# Fitting a nanobody to a helix-hairpin-helix domain

How can a binder grip a helical surface where hydrophobic side chains lie among lysines and arginine? It must cover the nonpolar atoms while leaving each charge a partner or access to water. Our target, a helix-hairpin-helix domain-containing protein from Actinomycetota, poses this problem to a nanobody (VHH).

Target sequence: MKKPKKSNQDLDISQAELDRYESLDREWREYGISAPARRALVDAKLYKVSDLRKISQSDLEDLHGMGKSAVARLKVLMNAKKIKFLP

Starting nanobody: QVQLVESGGGLVQAGGSLRLSCTASGRTSSILLMAWFRQAPGKEREFLATVDWSSGSTYYMDSVKGRFTISRDKGKNTVYLQMDSLKPEDTAVYYCTAALESYPDVLYWGQGTQVTVSS

Modelled complex:
């Protein structure tokens, strides 16, 4: 099936970003993390629950697209895997 | 800020079923999600399942997927764990937890309810 052509300036950048997120956010999708929160995590170079050791809780909460429900689910997953935020 | 009280634990034969309940009281309007964990003697605490309070979206660990069902009744401030096809290795203390909007960095824990599955 042939995909529609798009303008090189607008649609290619947007489609390339969508493709990049999908290639990096698989673990987050498996845990049912919302799309805005997954984009925030990928933009912060966080791709799996164990990567949350690399960020403080306050910095995670300040990421654009990171809502309170997503933080709550991430904290349950972190508790389950015995992972702690940076101090 | 919330108090969580589990019930429904007990002794059951292998292959049987049991339904756990956990009722929240206090500042229940700020609940973001509820979850179930368990801990068998001499083992580390194990996460089982969670449900988002507003959306009802669930997630299950592979160890219980297909056998356990988490659900919630917002009107009763209650989360349930329906446990089917129980095995002796499901013997543990089962804990209810909640994450609140006002205190997202703290999980609230119930006191636990014992489930014992005999062979």
């Amino acid at each position: 099936m042939k995909k529609p052509k798009k303008s090189n300036q607008d649609l290619d950048i947007s489609q390339a970003e969508l493709d990049r997120y999908e290639s990096l956010d698989r673990e987050w999708r498996e845990y049912g993390i919302s799309a805005p929160a997954r984009r925030a995590l990928v933009d912060a170079k966080l791709y799996k629950v164990s990567d949350l050791r690399k960020i403080s809780q306050s910095d995670l909460e300040d990421l654009h697209g990171m809502g309170k429900s997503a933080v709550a689910r991430l904290k349950v997953l972190m508790n389950a895997k015995k992972i702690k935020f940076l101090p | 800020q919330v108090q969580l009280v589990e019930s429904g634990g007990g002794l059951v034969q292998a292959g049987g079923s049991l339904r756990l309940s956990c009722t929240a009281s206090g500042r229940t309007s700020s609940i973001l999600l509820m979850a179930w964990f368990r801990q068998a003697p001499g083992k580390e605490r194990e996460f089982l399942a969670t449900v988002d309070w507003s959306s009802g979206s669930t997630y299950y660990m592979d160890s219980v997927k297909g056998r356990f069902t988490i659900s919630r009744d917002k009107g009763k401030n209650t989360v349930y764990l329906q446990m089917d096809s129980l095995k002796p290795e499901d013997t543990a203390v089962y804990y209810c937890t909640a994450a609140l909007e006002s205190y997202p960095d703290v999980l609230y824990w119930g006191q636990g309810t014992q489930v014992t599955v005999s062979s």

Numbering is sequential along each chain and follows no antibody scheme. All structures and effects on binding here are estimates from a prediction model, and none has been measured.

At the start, the nanobody's Leu33, Phe37, Phe47 and Leu107 surround the target's Val76, while its Asp52 and Glu101 pair with the target's Arg73 and Lys68. Each trial mutates the best design so far and is compared with it.

## Trial 1: S54D

Ser54, in the binder's CDR2, has no lasting contact with the target. Aspartate here is predicted to be neutral, so the starting design stays. Asp54 finds no partner either, and its charge is probably too remote to matter.

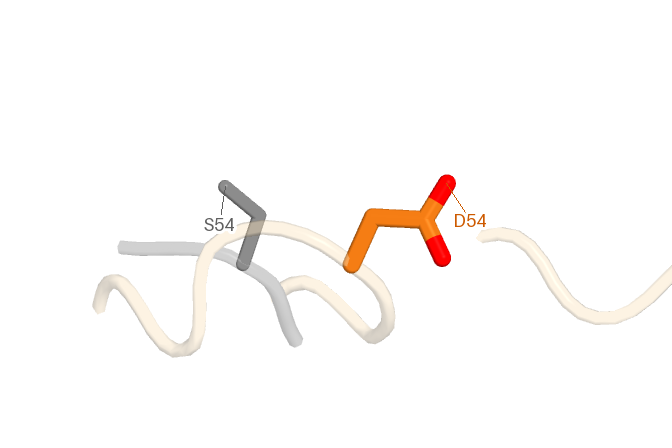
S54D, with no target residue near enough to draw; close-ups show old side chains in gray, new ones in orange and target residues in blue. Each close-up shows one of several predicted models, with close polar atoms joined by dashes; only those that persist from model to model count as bonds in the text.

## Trial 2: D52E

The binder's Asp52, in CDR2, forms a salt bridge with the target's Arg73. Lengthening it to glutamate scores below the starting design, and the model cannot place the variant reliably. Since the charge is unchanged, the extra methylene may be hard to accommodate.

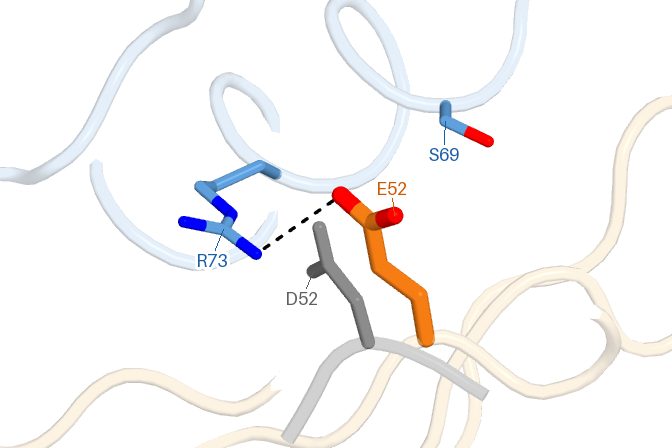
D52E beside the target's Ser69 and Arg73.

## Trial 3: A35I, T58R, Y59W

Ala35 in CDR1 grazes the target's Val76. In CDR2, Thr58 grazes the target's Arg73, and Tyr59 lies against its Glu30 and Tyr31.

The combination is inferior by the score. Ile35 packs against Val76, but Arg58 has no stable partner, and Trp59 trades Glu30 for the target's Gly32. Added positive charge near Arg73 or the larger ring could be responsible; the trial cannot separate them.

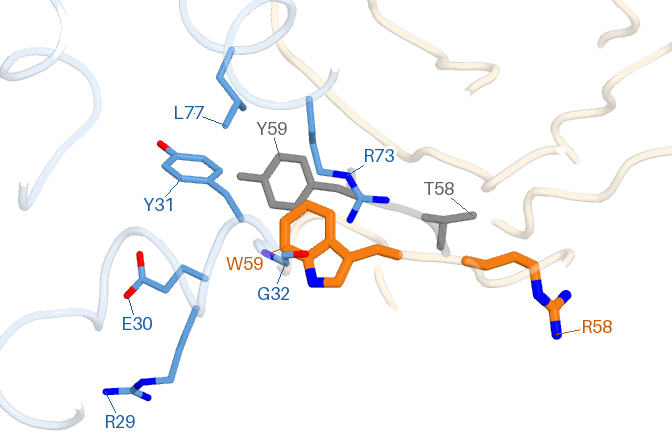
Y59W and T58R with the target's Glu30, Tyr31, Gly32 and Arg73.

## Trial 4: L107Y

Leu107, in CDR3, rests on the target's Val76 and Asn79. Tyrosine is predicted to be deleterious, and no trustworthy pose emerges. A rigid ring may need more room than this helix face offers.

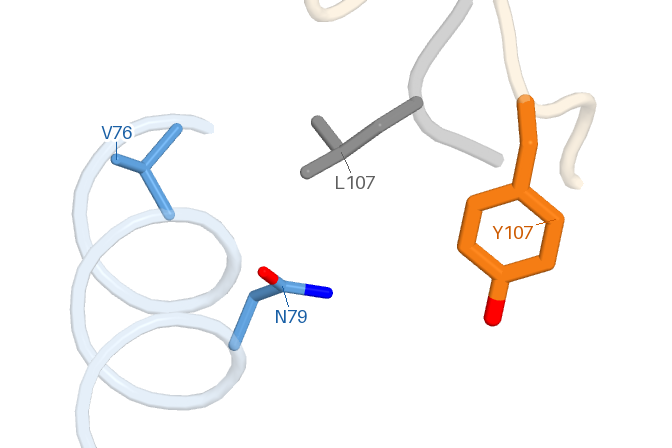
L107Y laid onto the earlier pose, beside the target's Val76 and Asn79.

## Trial 5: D52F

This mutation replaces Asp52, the CDR2 partner of the target's Arg73, with an aromatic residue. The variant scores far below the starting design, and its placement is uncertain. Phenylalanine adds bulk, as glutamate does, and also removes the charge, which may explain the greater penalty.

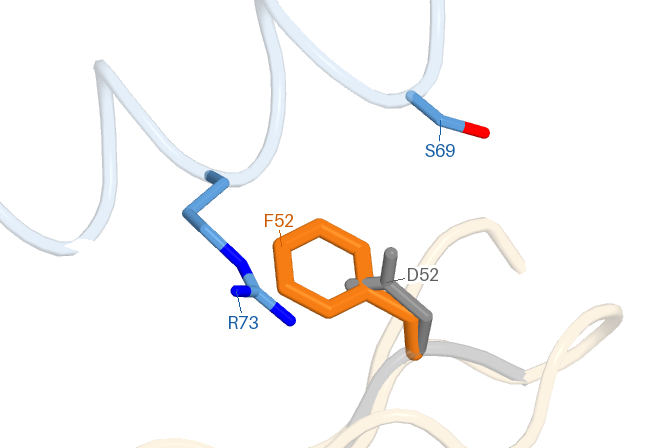
D52F superimposed on the earlier pose, near the target's Ser69 and Arg73.

## Trial 6: E101D, V106L, L107A

All three positions lie in CDR3. Glu101 packs and forms a salt bridge with the target's Lys68, Val106 only brushes its Lys75, and Leu107 covers its Val76 and Asn79.

The result is far superior by the score and becomes the best design so far, carrying all three mutations forward. Asp101 keeps the salt bridge, Leu106 reaches the target's Lys75, Asn79 and Phe85, and Ala107 retains leucine's partners.

The pose also shifts. The binder's Phe47 moves from Val76 to the target's Tyr31, Met61 meets the target's Glu30, and Tyr59 packs against Arg73, which loses its salt bridge to Asp52. Perhaps a smaller residue at 107 lets the longer one at 106 settle in, but no single mutation can be credited.

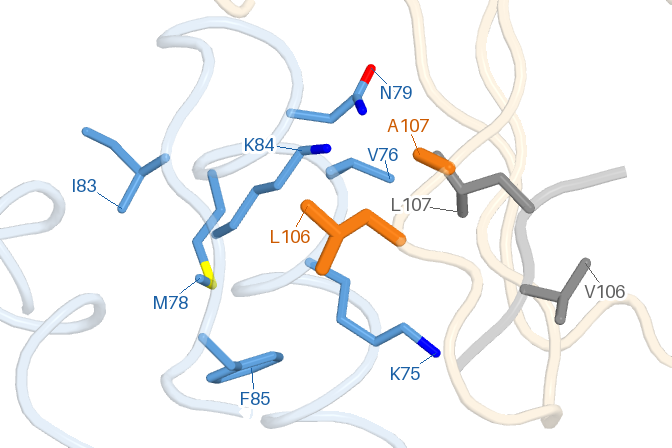
L107A and V106L among the target's Lys75, Val76, Asn79 and Phe85.

## Trial 7: L33M, Y103E, A107Y

Leu33 in CDR1 contacts the target's Ala72, Arg73 and Val76. In CDR3, Tyr103 leans on the target's Gln57, and Ala107 on its Val76 and Asn79.

Together the mutations are predicted to be strongly deleterious. Glu103 makes a backbone hydrogen bond to the target's Lys75, but Met33 loses Val76 and Tyr107 has no steady contact. The binder's Trp109 also loses its hydrogen bond to Asn79. Poorer coverage of this helix is a plausible cause.

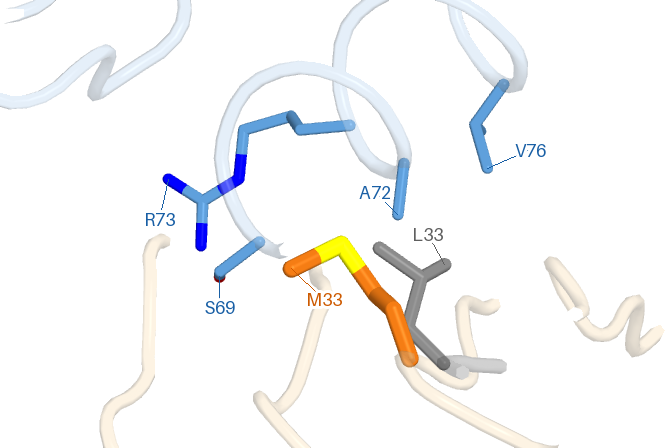
L33M facing the target's Ala72, Arg73 and Val76.

## Trial 8: L33P, A99S, Y103R

Leu33 spans the target's Ala72, Arg73 and Val76, while CDR3's Ala99 and Tyr103 touch its Ala72 and Gln57, respectively. This variant is far inferior by the score and yields no dependable pose. Proline might distort CDR1, serine makes a nonpolar contact polar, and arginine adds charge near target lysines; any could contribute.

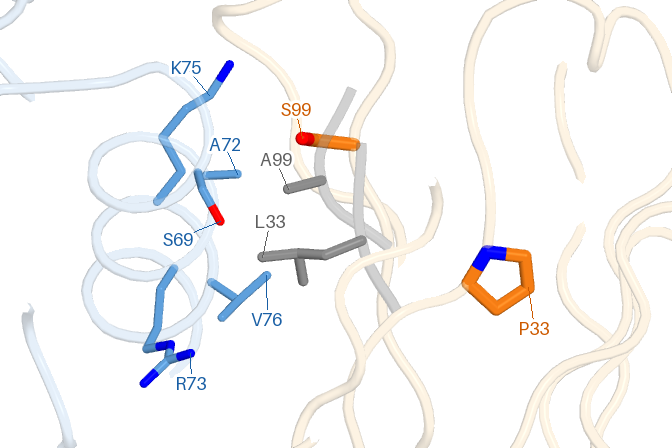
L33P and A99S overlaid on the earlier pose, with the target's Ala72, Arg73 and Val76.

## Trial 9: L32F, Y103N, L106V

Leu32 in CDR1 touches the target's Ala72. In CDR3, Tyr103 meets the target's Gln57, and Leu106 its Lys75, Asn79 and Phe85. The set scores well below the best design so far, with no convincing placement. Valine probably has too little reach, as in the starting design, though the other mutations may share the cost.

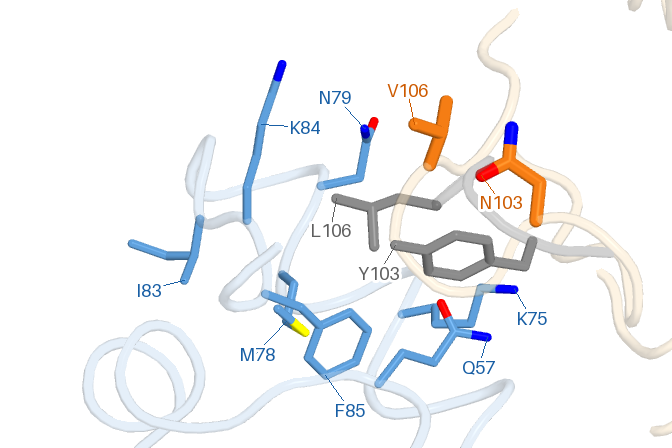
L106V and Y103N laid onto the earlier pose, with the target's Gln57, Lys75, Asn79 and Phe85.

## Trial 10: Y59L, Y103F, D105Q

Tyr59 now hydrogen-bonds to the target backbone at Glu30 and Gly32 and packs against Tyr31, Gly32 and Arg73. In CDR3, Tyr103 contacts the target's Gln57, and Asp105 makes a backbone hydrogen bond to its Lys75.

The predicted effect is deleterious. Leu59 keeps Tyr31 and Arg73 but has no hydroxyl for hydrogen bonding. Phe103 makes a backbone hydrogen bond to Lys75, while Gln105 only skims the surface. The pose shifts and restores the Asp52–Arg73 salt bridge, which apparently does not offset the losses.

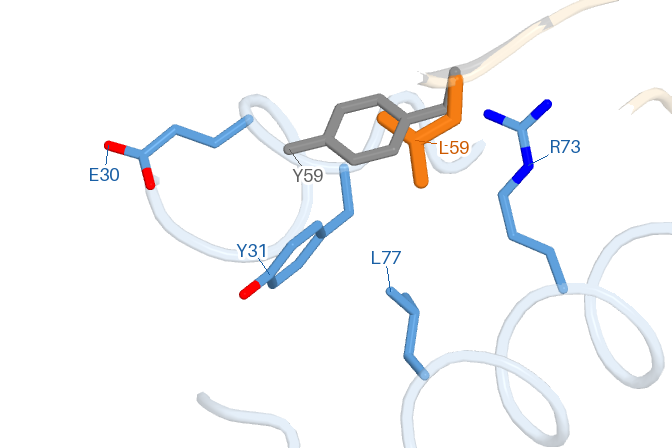
Y59L with the target's Glu30, Tyr31 and Arg73, the old binder laid onto the new pose.

## Trial 11: D101K, Y103N, A107K

Within CDR3, Asp101 pairs with the target's Lys68, Tyr103 meets its Gln57, and Ala107 sits on its Val76 and Asn79. By the score, the variant is greatly inferior. In a shifted pose, Lys101 hardly reaches Lys68, and neither Asn103 nor Lys107 holds a contact. Added lysines likely suit this positively charged helix poorly.

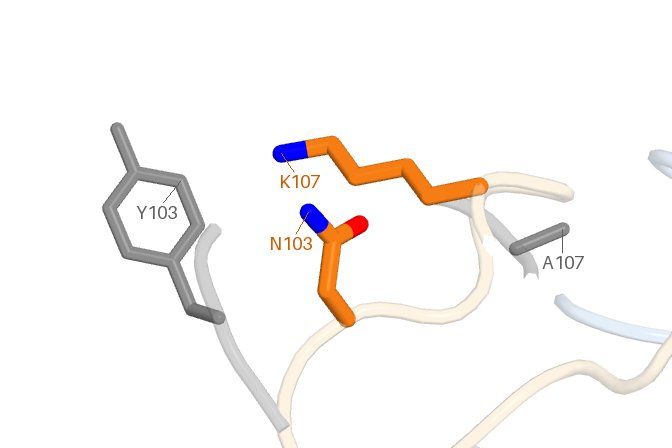
A107K and Y103N, the old binder laid onto the new pose, with no target residue within drawing range.

## Trial 12: L106I

Leu106, in CDR3, packs against the target's Lys75, Asn79 and Phe85. Substituting its isomer is predicted to be highly deleterious. Ile106 keeps just a glancing contact with Lys75. With size and hydrophobicity essentially unchanged, shape is the likely reason: isoleucine, like valine, branches next to the backbone, whereas leucine carries its branch farther out.

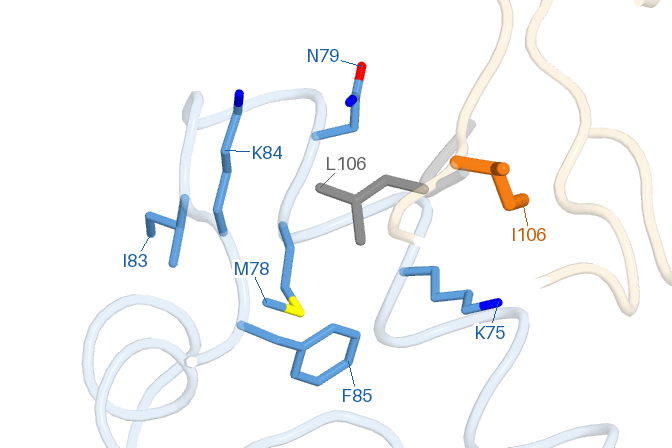
L106I near the target's Lys75, Asn79 and Phe85.

## Trial 13: L32F, S102R, Y103W

CDR1's Leu32 rests on the target's Ala72. In CDR3, Ser102 makes a backbone hydrogen bond to the target's Lys75, and Tyr103 touches its Gln57. Enlarging all three scores far below the best design so far, and the model settles on no reliable pose. Crowding or repulsion between Arg102 and target lysines is possible, but we have no contacts to check.

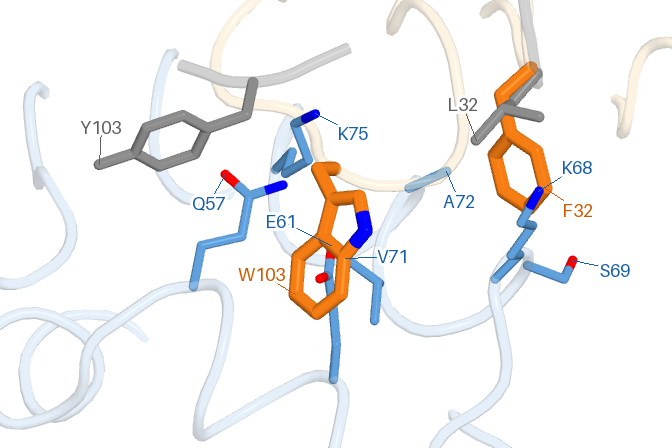
Y103W and L32F superimposed on the earlier pose, near the target's Gln57, Lys68, Ala72 and Lys75.

## Trial 14: Y59R, T97I, L106G

Tyr59 in CDR2 engages the target's Glu30, Tyr31, Gly32 and Arg73. In CDR3, Thr97 contacts the target's Val76, and Leu106 its Lys75, Asn79 and Phe85.

This combination is markedly inferior by the score. Ile97 keeps Val76, and Arg59 still hydrogen-bonds to Gly32 but brings its positive charge close to Arg73. Gly106 merely grazes Asn79. Repulsion and lost packing probably both contribute.

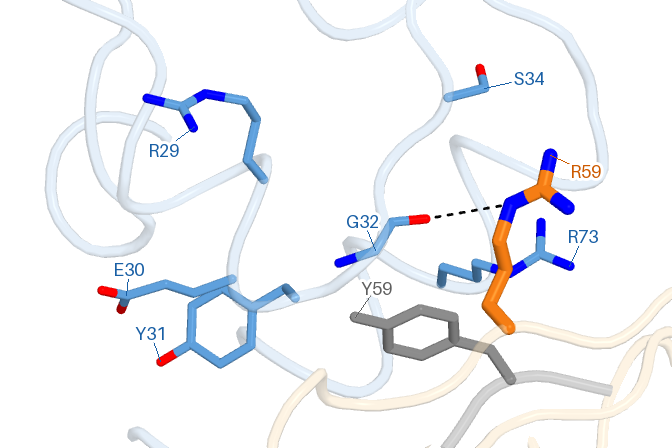
Y59R beside the target's Glu30, Tyr31, Gly32 and Arg73.

## Trial 15: Y103S

The ring of Tyr103, in CDR3, lies against the target's Gln57. Serine is predicted to be beneficial, and this variant becomes the best design so far.

Ser103 touches the target's Gln57 and Lys75 only lightly, so its own contacts do not explain the gain. Elsewhere, the binder's Leu106 picks up the target's Met78, Asp101 packs against Lys68, and Thr50 meets Arg73, although Met61 leaves Glu30 and Leu100 loses a backbone hydrogen bond to Lys75. Removing the ring may let CDR3 seat better. Earlier substitutions at 103 all came with other mutations, so their own effects are unknown.

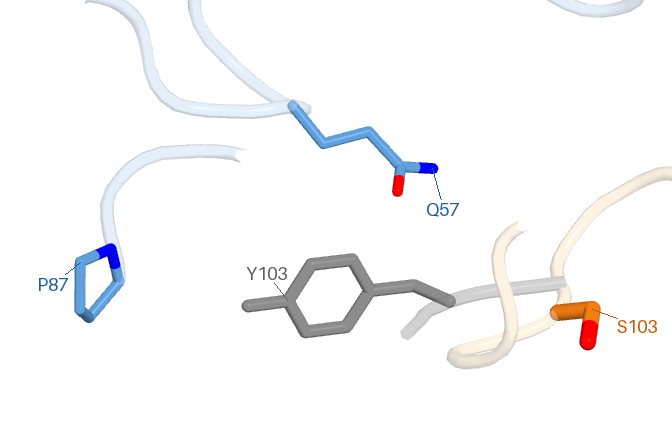
Y103S with the target's Gln57 and Pro87.

## Trial 16: L33Y, D101A, L106V

Leu33 in CDR1 covers the target's Ala72, Arg73 and Val76. In CDR3, Asp101 pairs with the target's Lys68, and Leu106 contacts its Lys75, Met78, Asn79 and Phe85. The variant scores far below the best design so far, and its pose is unresolved. It adds bulk, removes a carboxylate and shortens a hydrophobic anchor, each a plausible liability.

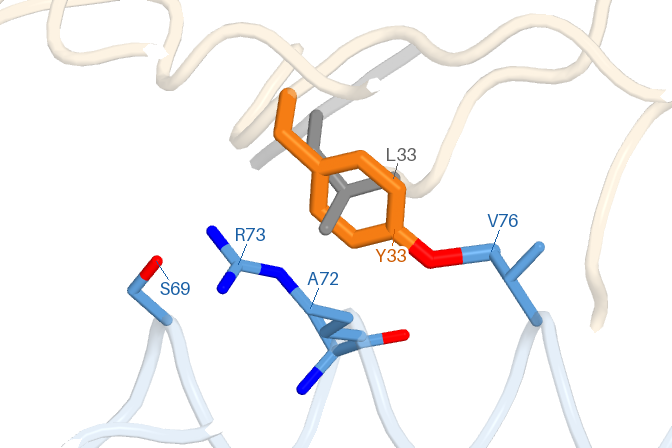
L33Y next to the target's Ala72, Arg73 and Val76.

## What this target wants from a binder

The overall best design comes from trial 15 and carries E101D, Y103S, V106L and L107A. It scores far above the start, and its interface is predicted with confidence.

Final nanobody: QVQLVESGGGLVQAGGSLRLSCTASGRTSSILLMAWFRQAPGKEREFLATVDWSSGSTYYMDSVKGRFTISRDKGKNTVYLQMDSLKPEDTAVYYCTAALDSSPDLAYWGQGTQVTVSS

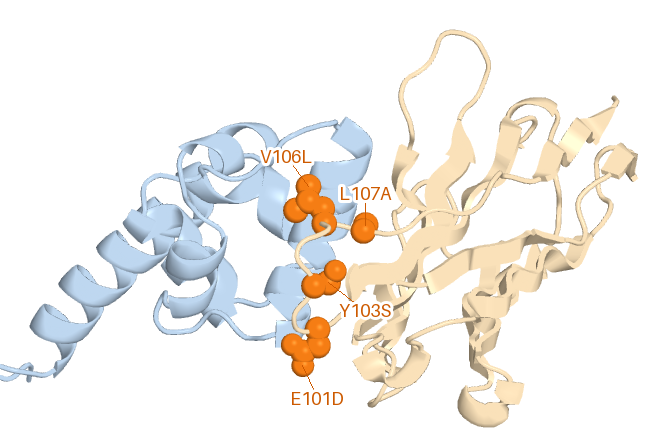
The final complex, with the target in pale blue, the binder in pale orange and side chains that differ from the start as orange spheres.

The predictions favor close, largely nonpolar packing along the target helix from Ala72 to Ala80. The binder's Leu32, Leu33 and Ala99 cover Ala72, while Leu33, Phe37, Thr97 and Ala107 surround Val76. Trp109 hydrogen-bonds to the target's Asn79. The clearest preference is for leucine at binder position 106, against the target's Lys75, Met78, Asn79 and Phe85, with small residues at 103 and 107.

The favored designs also keep an acid at binder position 101 for the target's Lys68, and tyrosine at 59 to pack against its Tyr31 and Arg73 and hydrogen-bond to the Glu30 backbone. These preferences rest on combined mutations and are less certain. The Asp52 salt bridge to Arg73 appears dispensable in the final pose.

The predictions disfavor isoleucine at binder position 106 and, in the starting pose, tyrosine at 107 or larger residues at 52. More tentatively, they argue against shortening residue 106, replacing Leu32 or Leu33, and adding positive charge near the target's lysines and Arg73.